The target is the probable Fe(2+)-trafficking protein from bacteria.

Target sequence: MADSCGHTHTQAPAGNKSGRMVMCKKFQKELPGLDSPPWPGELGQRIYDNISAQAWKLWEERMKMILNEYRLMPWQKEAQELVAKHMEDFFFGEGAALPPGYVPQQAK

Starting minibinder sequence: SEEEEREVQRIMHRLWRVFLRRARRHPERAREYLRMFMREVRREAGRFYSPEELDDMEAKLMFLLPYLVEQARRMQ

Backbone model:
Amino acid sequence: MADSCGHTHTQAPAGNKSGRMVMCKKFQKELPGLDSPPWPGELGQRIYDNISAQAWKLWEERMKMILNEYRLMPWQKEAQELVAKHMEDFFFGEGAALPPGYVPQQAK
Amino acid sequence: SEEEEREVQRIMHRLWRVFLRRARRHPERAREYLRMFMREVRREAGRFYSPEELDDMEAKLMFLLPYLVEQARRMQ
Repeated sequence: MADSCGHTHTQAPAGNKSGRMVMCKKFQKELPGLDSPPWPGELGQRIYDNISAQAWKLWEERMKMILNEYRLMPWQKEAQELVAKHMEDFFFGEGAALPPGYVPQQAK
Repeated sequence: SEEEEREVQRIMHRLWRVFLRRARRHPERAREYLRMFMREVRREAGRFYSPEELDDMEAKLMFLLPYLVEQARRMQ
């Protein structure tokens, strides 16, 4: 559940209420992780174990482009499989890791 | 068959447009609307899917929900 620790506060950092840290494979440094697996199955668990909340936000922007680019409806099995494939490549594919000094461009 | 595929697509697109319209107007209730979408899918199109396929579809759509809400705000 969302409240996995004794904190009783009104808000939490984006994607992390527990203060949990992971060695993020995308940014190649220790960063706050997600509070729960963000996708079902083994891929979701792998992301939970290895991907920071910050890296997950980068994927969210990529996700929007994928659905539009392929003209697939999100409820279609083909769309969901495509999303999972791109998600796996984005986080764990060859060359997916960003240089340690990388600074993400700011969304706003 | 091709006719069944067209029928499924017609039903699913119609139900999806309802979901998007609802989520655009009340994004804070989008999870509720997605559950309604899946209920209607099971009712109207359920015979075209296995129960496992529908459970999997729902789980994945729930994980996509933040993006779906953003998409609804842009499209409608």

Every structure and binding outcome described here is computed by a model, and none has been measured.

## Variant 1: p.Lys60Asn

Per the model, p.Lys60Asn probably lowers affinity for the target. Lys60, in the binder's third helix, lies against target Trp39, Pro40 and Gln80. The shorter asparagine hydrogen-bonds to Gln80 but no longer reaches the two rings, which suggests that lysine's long carbon chain is worth more than the new bond. The starting design remains the parent sequence, on which further swaps are made.

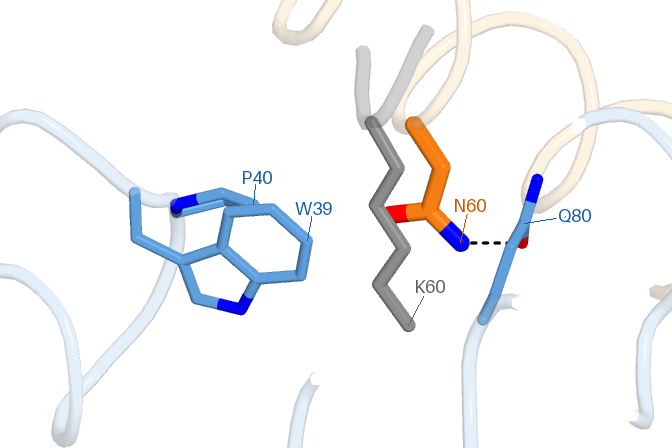
The p.Lys60Asn swap beside target Trp39, Pro40 and Gln80, with the old side chain gray, the new one orange and target residues blue. Dashes in these pictures mark polar contacts in a single prediction; the text goes by what most predictions agree on, which may be fewer bonds.

## Variant 2: p.Leu64Phe and p.Glu70His

Under p.Leu64Phe and p.Glu70His, predicted affinity moves downward. In the binder's third helix, Phe64 keeps leucine's contacts with target Trp39 and Met63 and adds Pro74 and Val83. Binder His70 only grazes target Lys64, with which glutamate forms a salt bridge. Either the bulkier ring or the lost charge pair could be responsible, and neither swap is kept.

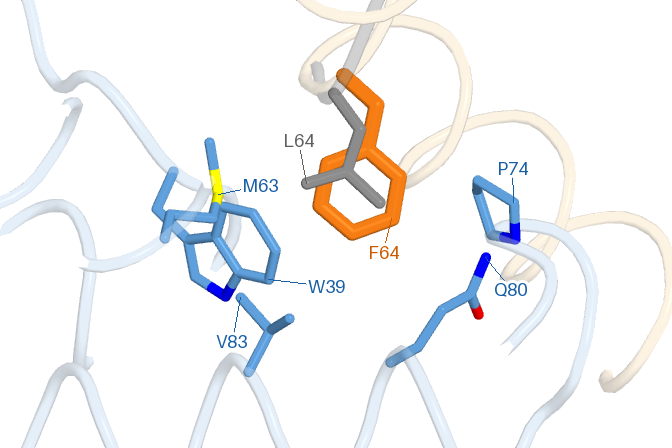
The p.Leu64Phe swap among target Trp39, Met63, Pro74 and Val83.

## Variant 3: p.Trp16Arg

Compared with the parent sequence, the binder carrying p.Trp16Arg shows a predicted loss of affinity. Trp16, in the binder's first helix, covers target Met73, Pro74 and Trp75, whereas arginine meets only Trp75. Binder Met12 and His13 also lose their contacts, while binder Phe19, Leu20 and Leu68 pick up target Trp75. This rearrangement apparently fails to replace the broad aromatic ring, and the swap is dropped.

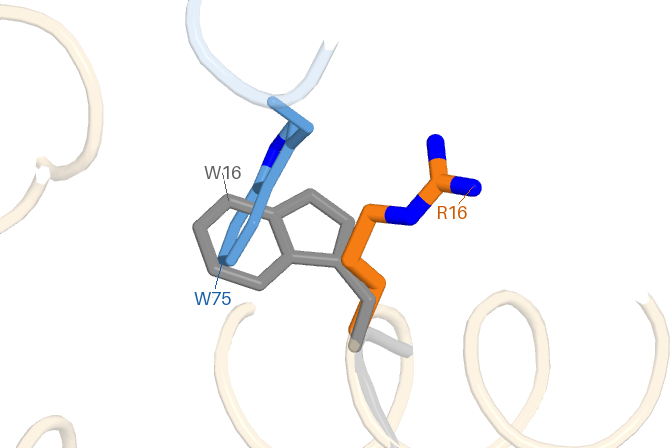
The p.Trp16Arg swap beside target Trp75, with the old binder overlaid on the new pose.

## Variant 4: p.Tyr49Thr and p.Asp56Leu

The model suggests that p.Tyr49Thr with p.Asp56Leu leaves affinity about the same. Tyr49, in a binder loop, only brushes target Trp75, and threonine makes no lasting contact. In the third helix, binder Leu56 rests on target Pro40, replacing aspartate's faint contact with Gln80. The added nonpolar contact brings no evident net benefit, and the parent sequence stands.

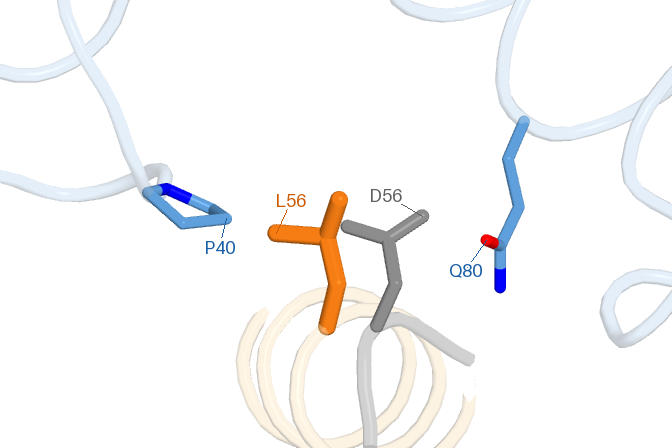
The p.Asp56Leu swap near target Pro40 and Gln80.

## Variant 5: p.Tyr49Val

Under p.Tyr49Val, computed affinity hardly moves. Valine gives up tyrosine's glancing contact with target Trp75, and Phe37 in the binder's second helix loses touch with that ring too. Neither contact seems to contribute much. The swap is not carried forward.

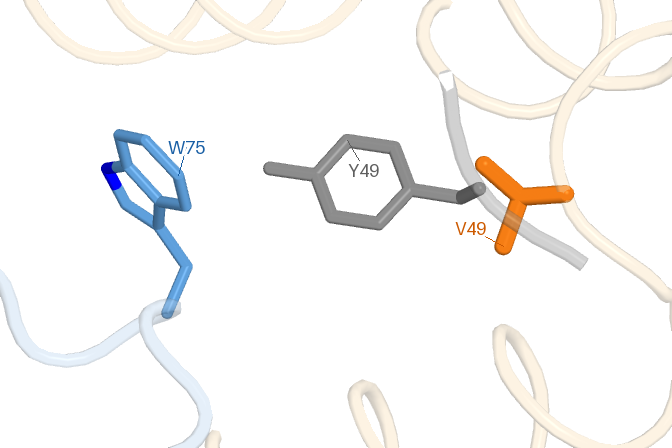
The p.Tyr49Val swap with target Trp75.

## Variant 6: p.Leu61Asp and p.Tyr67His

Against the parent sequence, the binder carrying p.Leu61Asp and p.Tyr67His shows a large loss of predicted affinity. In the parent's third helix, Leu61 sits against target Pro74 and Trp75, and binder Tyr67 skims target Met63. The variant cannot be placed reliably on the target, so its contacts are unknown. Putting a charge against nonpolar rings is a plausible cause, although the histidine may contribute. Both swaps are discarded.

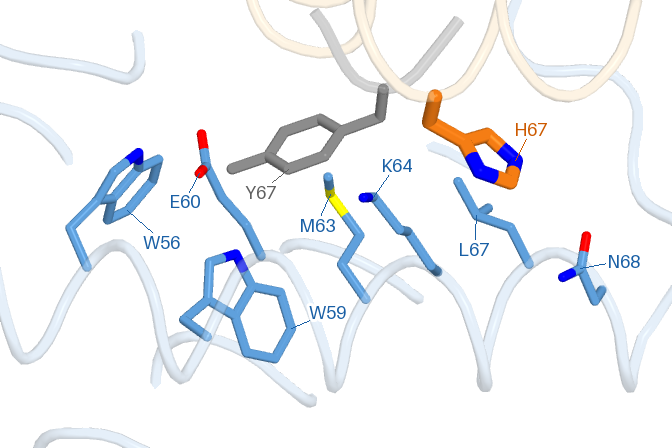
The p.Tyr67His swap with target Glu60, Met63, Lys64, Leu67 and Asn68.

## Variant 7: p.Leu61Tyr

Per the model, p.Leu61Tyr probably lowers affinity sharply. Again no trustworthy pose emerges to compare with leucine's fit against target Pro74 and Trp75. Tyrosine is uncharged, so charge cannot be the only hazard at binder position 61; the site may also exclude bulk or polar groups. Leucine stays.

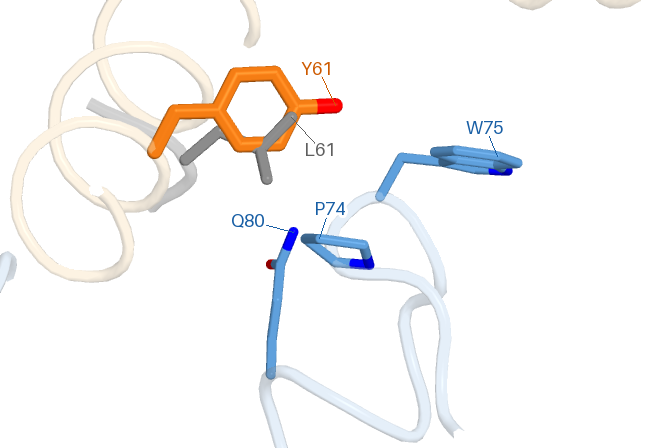
The p.Leu61Tyr swap with target Pro74, Trp75 and Gln80.

## Variant 8: p.His13Arg and p.Trp16Arg

With p.His13Arg and p.Trp16Arg, modelled affinity falls. Binder Arg13 loses histidine's hold on target Met73 and Trp75, and binder Arg16 again reaches only Trp75. The first helix's contacts shift from Met12 toward Phe19 and Leu20, binder Leu64 replaces Leu61 against target Pro74, and the salt bridge to target Lys64 breaks. Since p.Trp16Arg is unfavorable alone, it may account for the decline. Neither swap is kept.

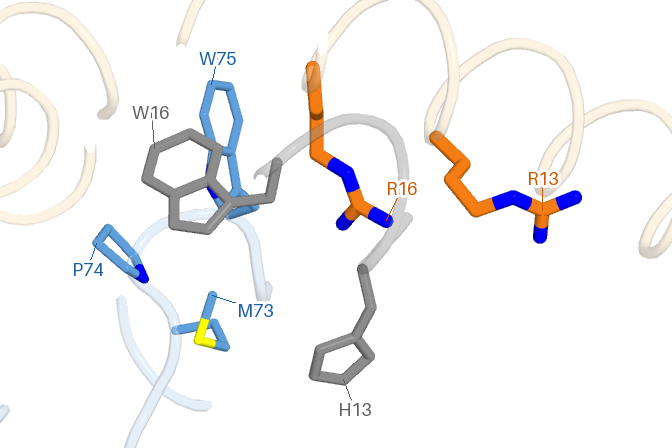
The p.His13Arg and p.Trp16Arg swaps with target Met73, Pro74 and Trp75.

## Variant 9: p.Glu70Asp

Relative to the parent sequence, the binder carrying p.Glu70Asp shows essentially no change in predicted affinity. Aspartate retains the negative charge but is one carbon shorter, and contact with target Lys64 disappears. That salt bridge therefore looks dispensable, which casts some suspicion on binder Phe64 in variant 2 without clearing His70. The parent sequence keeps glutamate.

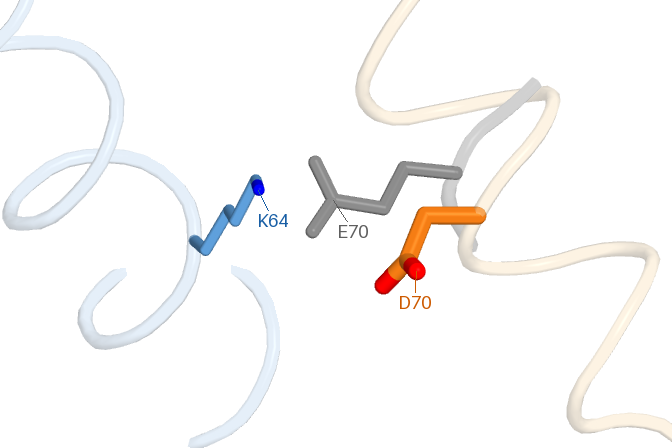
The p.Glu70Asp swap with target Lys64.

## Variant 10: p.Leu61Ile and p.Phe63Leu

According to the model, p.Leu61Ile with p.Phe63Leu probably weakens binding. Binder Ile61 preserves the contacts with target Pro74 and Trp75. Binder Phe63 spans target Pro38, Trp39 and Pro40, but leucine touches only Trp39. Elsewhere, binder Tyr67 gains a hydrogen bond to target Glu60, and binder Trp16 leaves target Met73. Reduced coverage or isoleucine's different branching might explain the result, and both swaps are dropped.

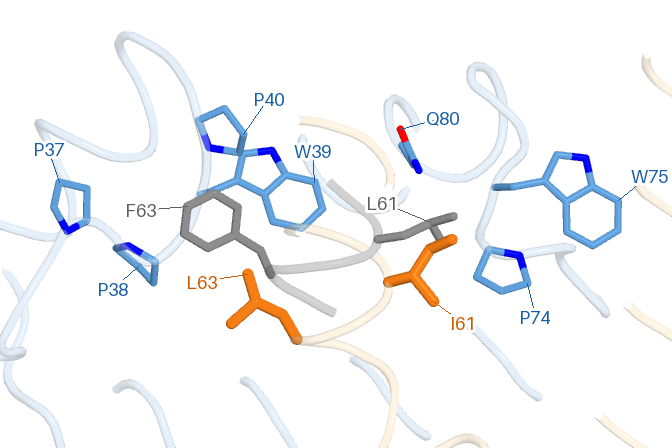
The p.Leu61Ile and p.Phe63Leu swaps with target Pro38, Trp39, Pro40, Pro74 and Trp75.

## Variant 11: p.Tyr49Trp and p.Arg74Gln

Under p.Tyr49Trp and p.Arg74Gln, expected affinity stays roughly level. Binder Trp49 lacks even tyrosine's light touch on target Trp75, and position 74, near the end of the binder's third helix, makes no consistent contact with either side chain. Both seem peripheral in this pose, and the parent sequence is unchanged.

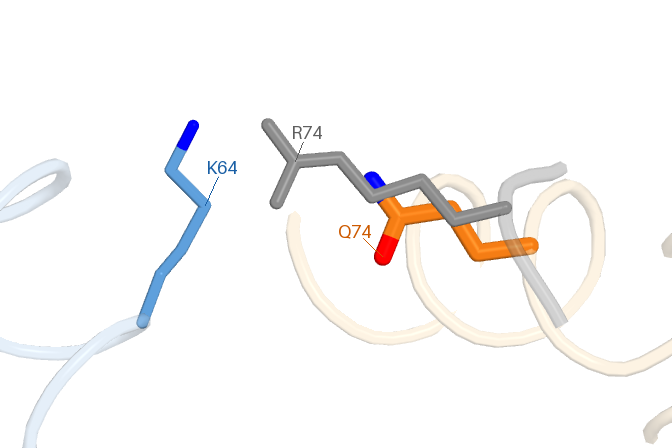
The p.Arg74Gln swap with target Lys64.

## Variant 12: p.Ala59Ile

Compared with the parent sequence, the binder carrying p.Ala59Ile shows a predicted gain in affinity. Ala59, in the binder's third helix, has no stable contact, whereas isoleucine reaches target Pro40. The larger hydrocarbon side chain probably helps by shielding the proline ring from water while existing contacts stay intact. This variant becomes the parent sequence.

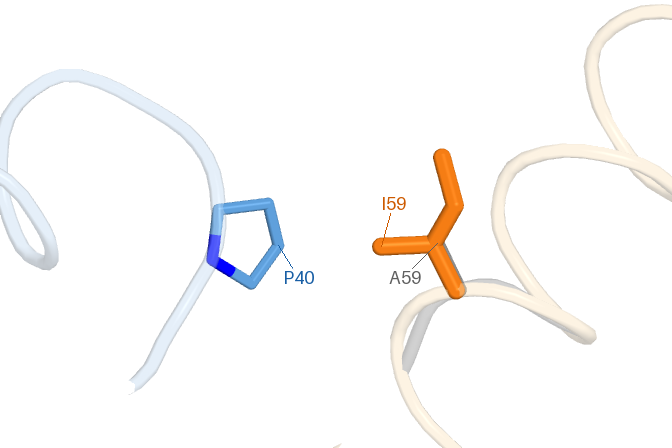
The p.Ala59Ile swap beside target Pro40.

## Variant 13: p.Met57Leu and p.Lys60Met

Per the model, p.Met57Leu with p.Lys60Met probably reduces affinity. Both binder positions keep their target partners: Trp75 for position 57, and Trp39, Pro40 and Gln80 for position 60. The cost may lie with their neighbors. Binder Leu61 loses target Trp75, and binder Phe63 trades target Trp39 and Pro40 for Trp56, although binder Asp56 gains target Pro40. Neither swap is retained.

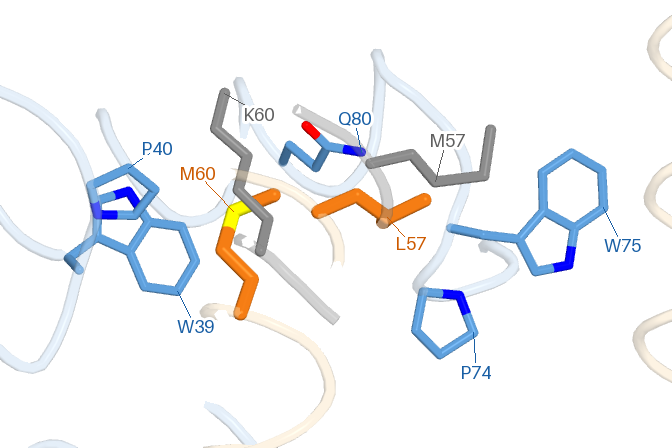
The p.Met57Leu and p.Lys60Met swaps with target Trp39, Pro40, Trp75 and Gln80.

## Variant 14: p.Glu40Asp and p.Phe63Gly

Under p.Glu40Asp and p.Phe63Gly, predicted affinity moves upward. Position 40, in the binder's second helix, has no persistent contact before or after. Binder Gly63 gives up phenylalanine's coverage of target Pro38, Trp39 and Pro40, merely grazing Pro38, Trp56 and Met63. However, binder Asp56, Ile59 and Leu64 gain target Pro40, Trp39 and Val83 respectively, while binder Met57 and Tyr67 lose target Trp75 and Met63.

Removing the ring may let the helix settle differently, though neither swap is tested alone. Both enter the parent sequence.

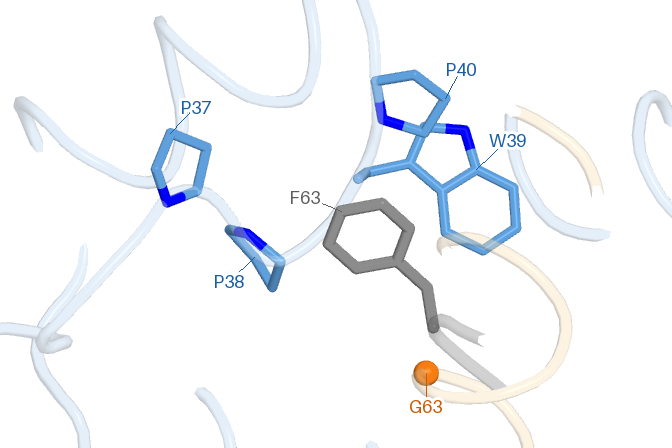
The p.Phe63Gly swap with target Pro37, Pro38, Trp39 and Pro40.

## Variant 15: p.Asp56Met

Next to the parent sequence, the binder carrying p.Asp56Met shows a loss of computed affinity. Aspartate and methionine both lie against target Pro40, so the contacts do not explain the difference. The binder keeps Asp56.

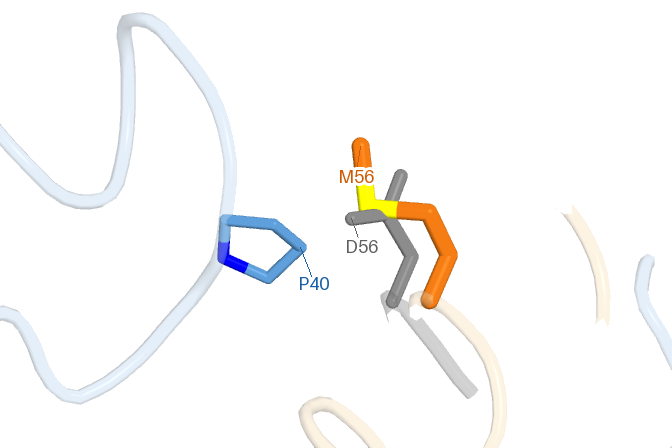
The p.Asp56Met swap beside target Pro40.

## Variant 16: p.His13Arg and p.Arg74Ala

In the model, p.His13Arg with p.Arg74Ala probably does little to affinity. Binder Arg13 keeps histidine's contact with target Trp75 but loses Met73, and binder Ala74 gives up arginine's marginal contact with target Asn68. The lost contacts appear minor, and the parent sequence stays as it is.

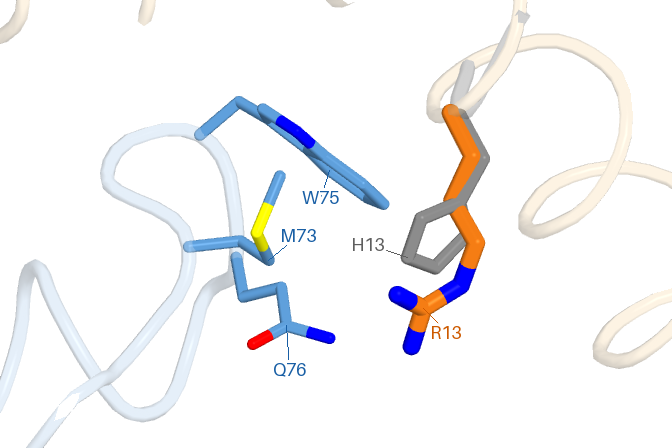
The p.His13Arg swap with target Met73, Trp75 and Gln76.

## Variant 17: p.Trp16Arg and p.Gln71Ile

With p.Trp16Arg and p.Gln71Ile, modelled affinity rises. Binder Arg16 again keeps only target Trp75, giving up Met73 and Pro74. In the third helix, binder Ile71 covers both of those residues, where glutamine touches just Pro74. Binder Leu20, Leu64 and Pro66 gain target Trp75, Pro74 and Met63 respectively, while binder Gln9 and Met12 leave target Trp75 and binder His13 leaves target Met73.

Isoleucine plausibly takes over the nonpolar patch that tryptophan vacates. The parent sequence has also changed since variant 3, however, so the credit is uncertain. Both swaps are carried forward.

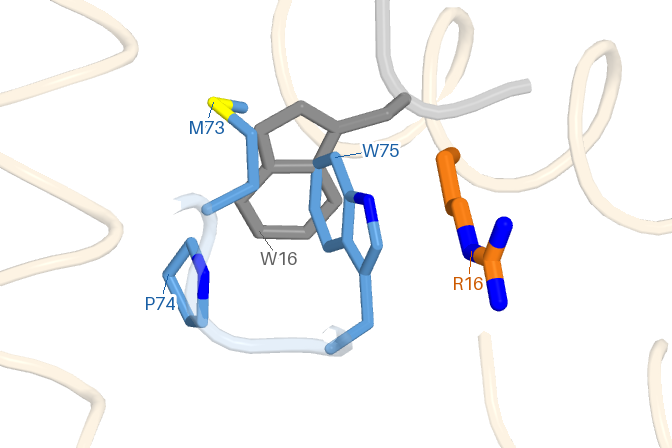
The p.Trp16Arg swap with target Met73, Pro74 and Trp75.

## Variant 18: p.Arg16Tyr and p.Ile59Tyr

In comparison to the parent sequence, the binder carrying p.Arg16Tyr and p.Ile59Tyr shows a predicted loss of affinity. Binder Tyr16 regains target Met73 and Pro74 alongside Trp75, and binder Met12 and His13 return to that loop. Binder Tyr59 keeps target Trp39 and Pro40 and adds a hydrogen bond to the Pro37 backbone. Yet binder Leu20, Asp56 and Leu64 lose target Trp75, Pro40 and Pro74 respectively. One or both rings may displace useful neighbors, and neither swap is kept.

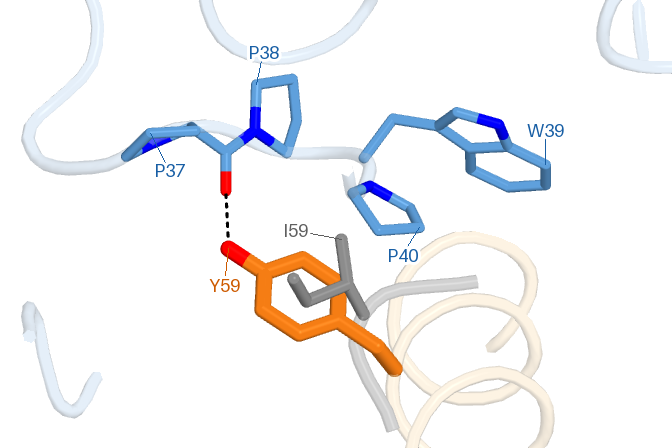
The p.Ile59Tyr swap with target Pro37, Pro38, Trp39 and Pro40.

## The final design

Variant 17 is the best overall and is predicted to bind far better than the starting design. It carries p.Trp16Arg, p.Glu40Asp, p.Ala59Ile, p.Phe63Gly and p.Gln71Ile.

Final sequence: SEEEEREVQRIMHRLRRVFLRRARRHPERAREYLRMFMRDVRREAGRFYSPEELDDMEIKLMGLLPYLVEIARRMQ

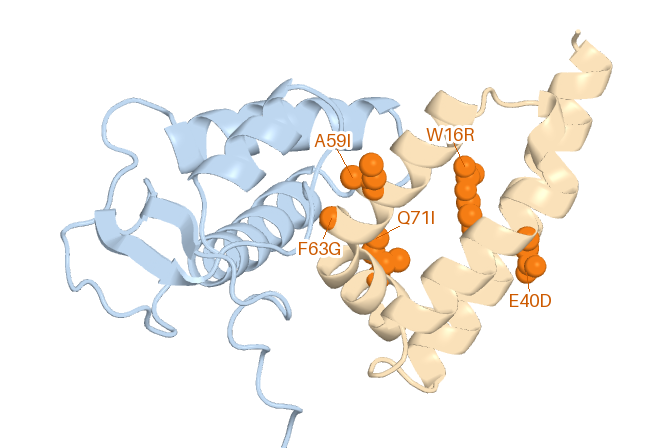
The whole final complex, with the target pale blue, the binder pale orange and side chains that differ from the start as orange spheres.

## What this target wants

The predictions favor mostly nonpolar coverage of two target loops, around Trp39 and Pro40 and from Met73 to Trp75, chiefly by the binder's third helix. Binder Asp56, Ile59 and the long chain of Lys60 meet the first loop. The aliphatic binder residues Leu61, Leu68 and Ile71 meet the second, and Leu64 bridges both. From the binder's first helix, Arg16 and Leu20 cover target Trp75. Binder Gly63 and Arg16 are favored only in the combinations tried.

Polar groups complete the modelled interface. Binder Tyr67 lies along the target helix and hydrogen-bonds to the backbone of target Leu67 and Leu72, while binder Glu70 and Arg74 hydrogen-bond to target Asn68, though no variant isolates the value of these bonds.

Above all, the predictions favor keeping leucine at binder position 61 and avoiding tyrosine, and probably a charge, there. They also argue against asparagine at binder position 60 and methionine at 56, and show little to gain at 49. Extra contacts from a larger ring are no guarantee of improvement: the favored side chains appear to be those that reach the target's loops while letting their neighbors fit.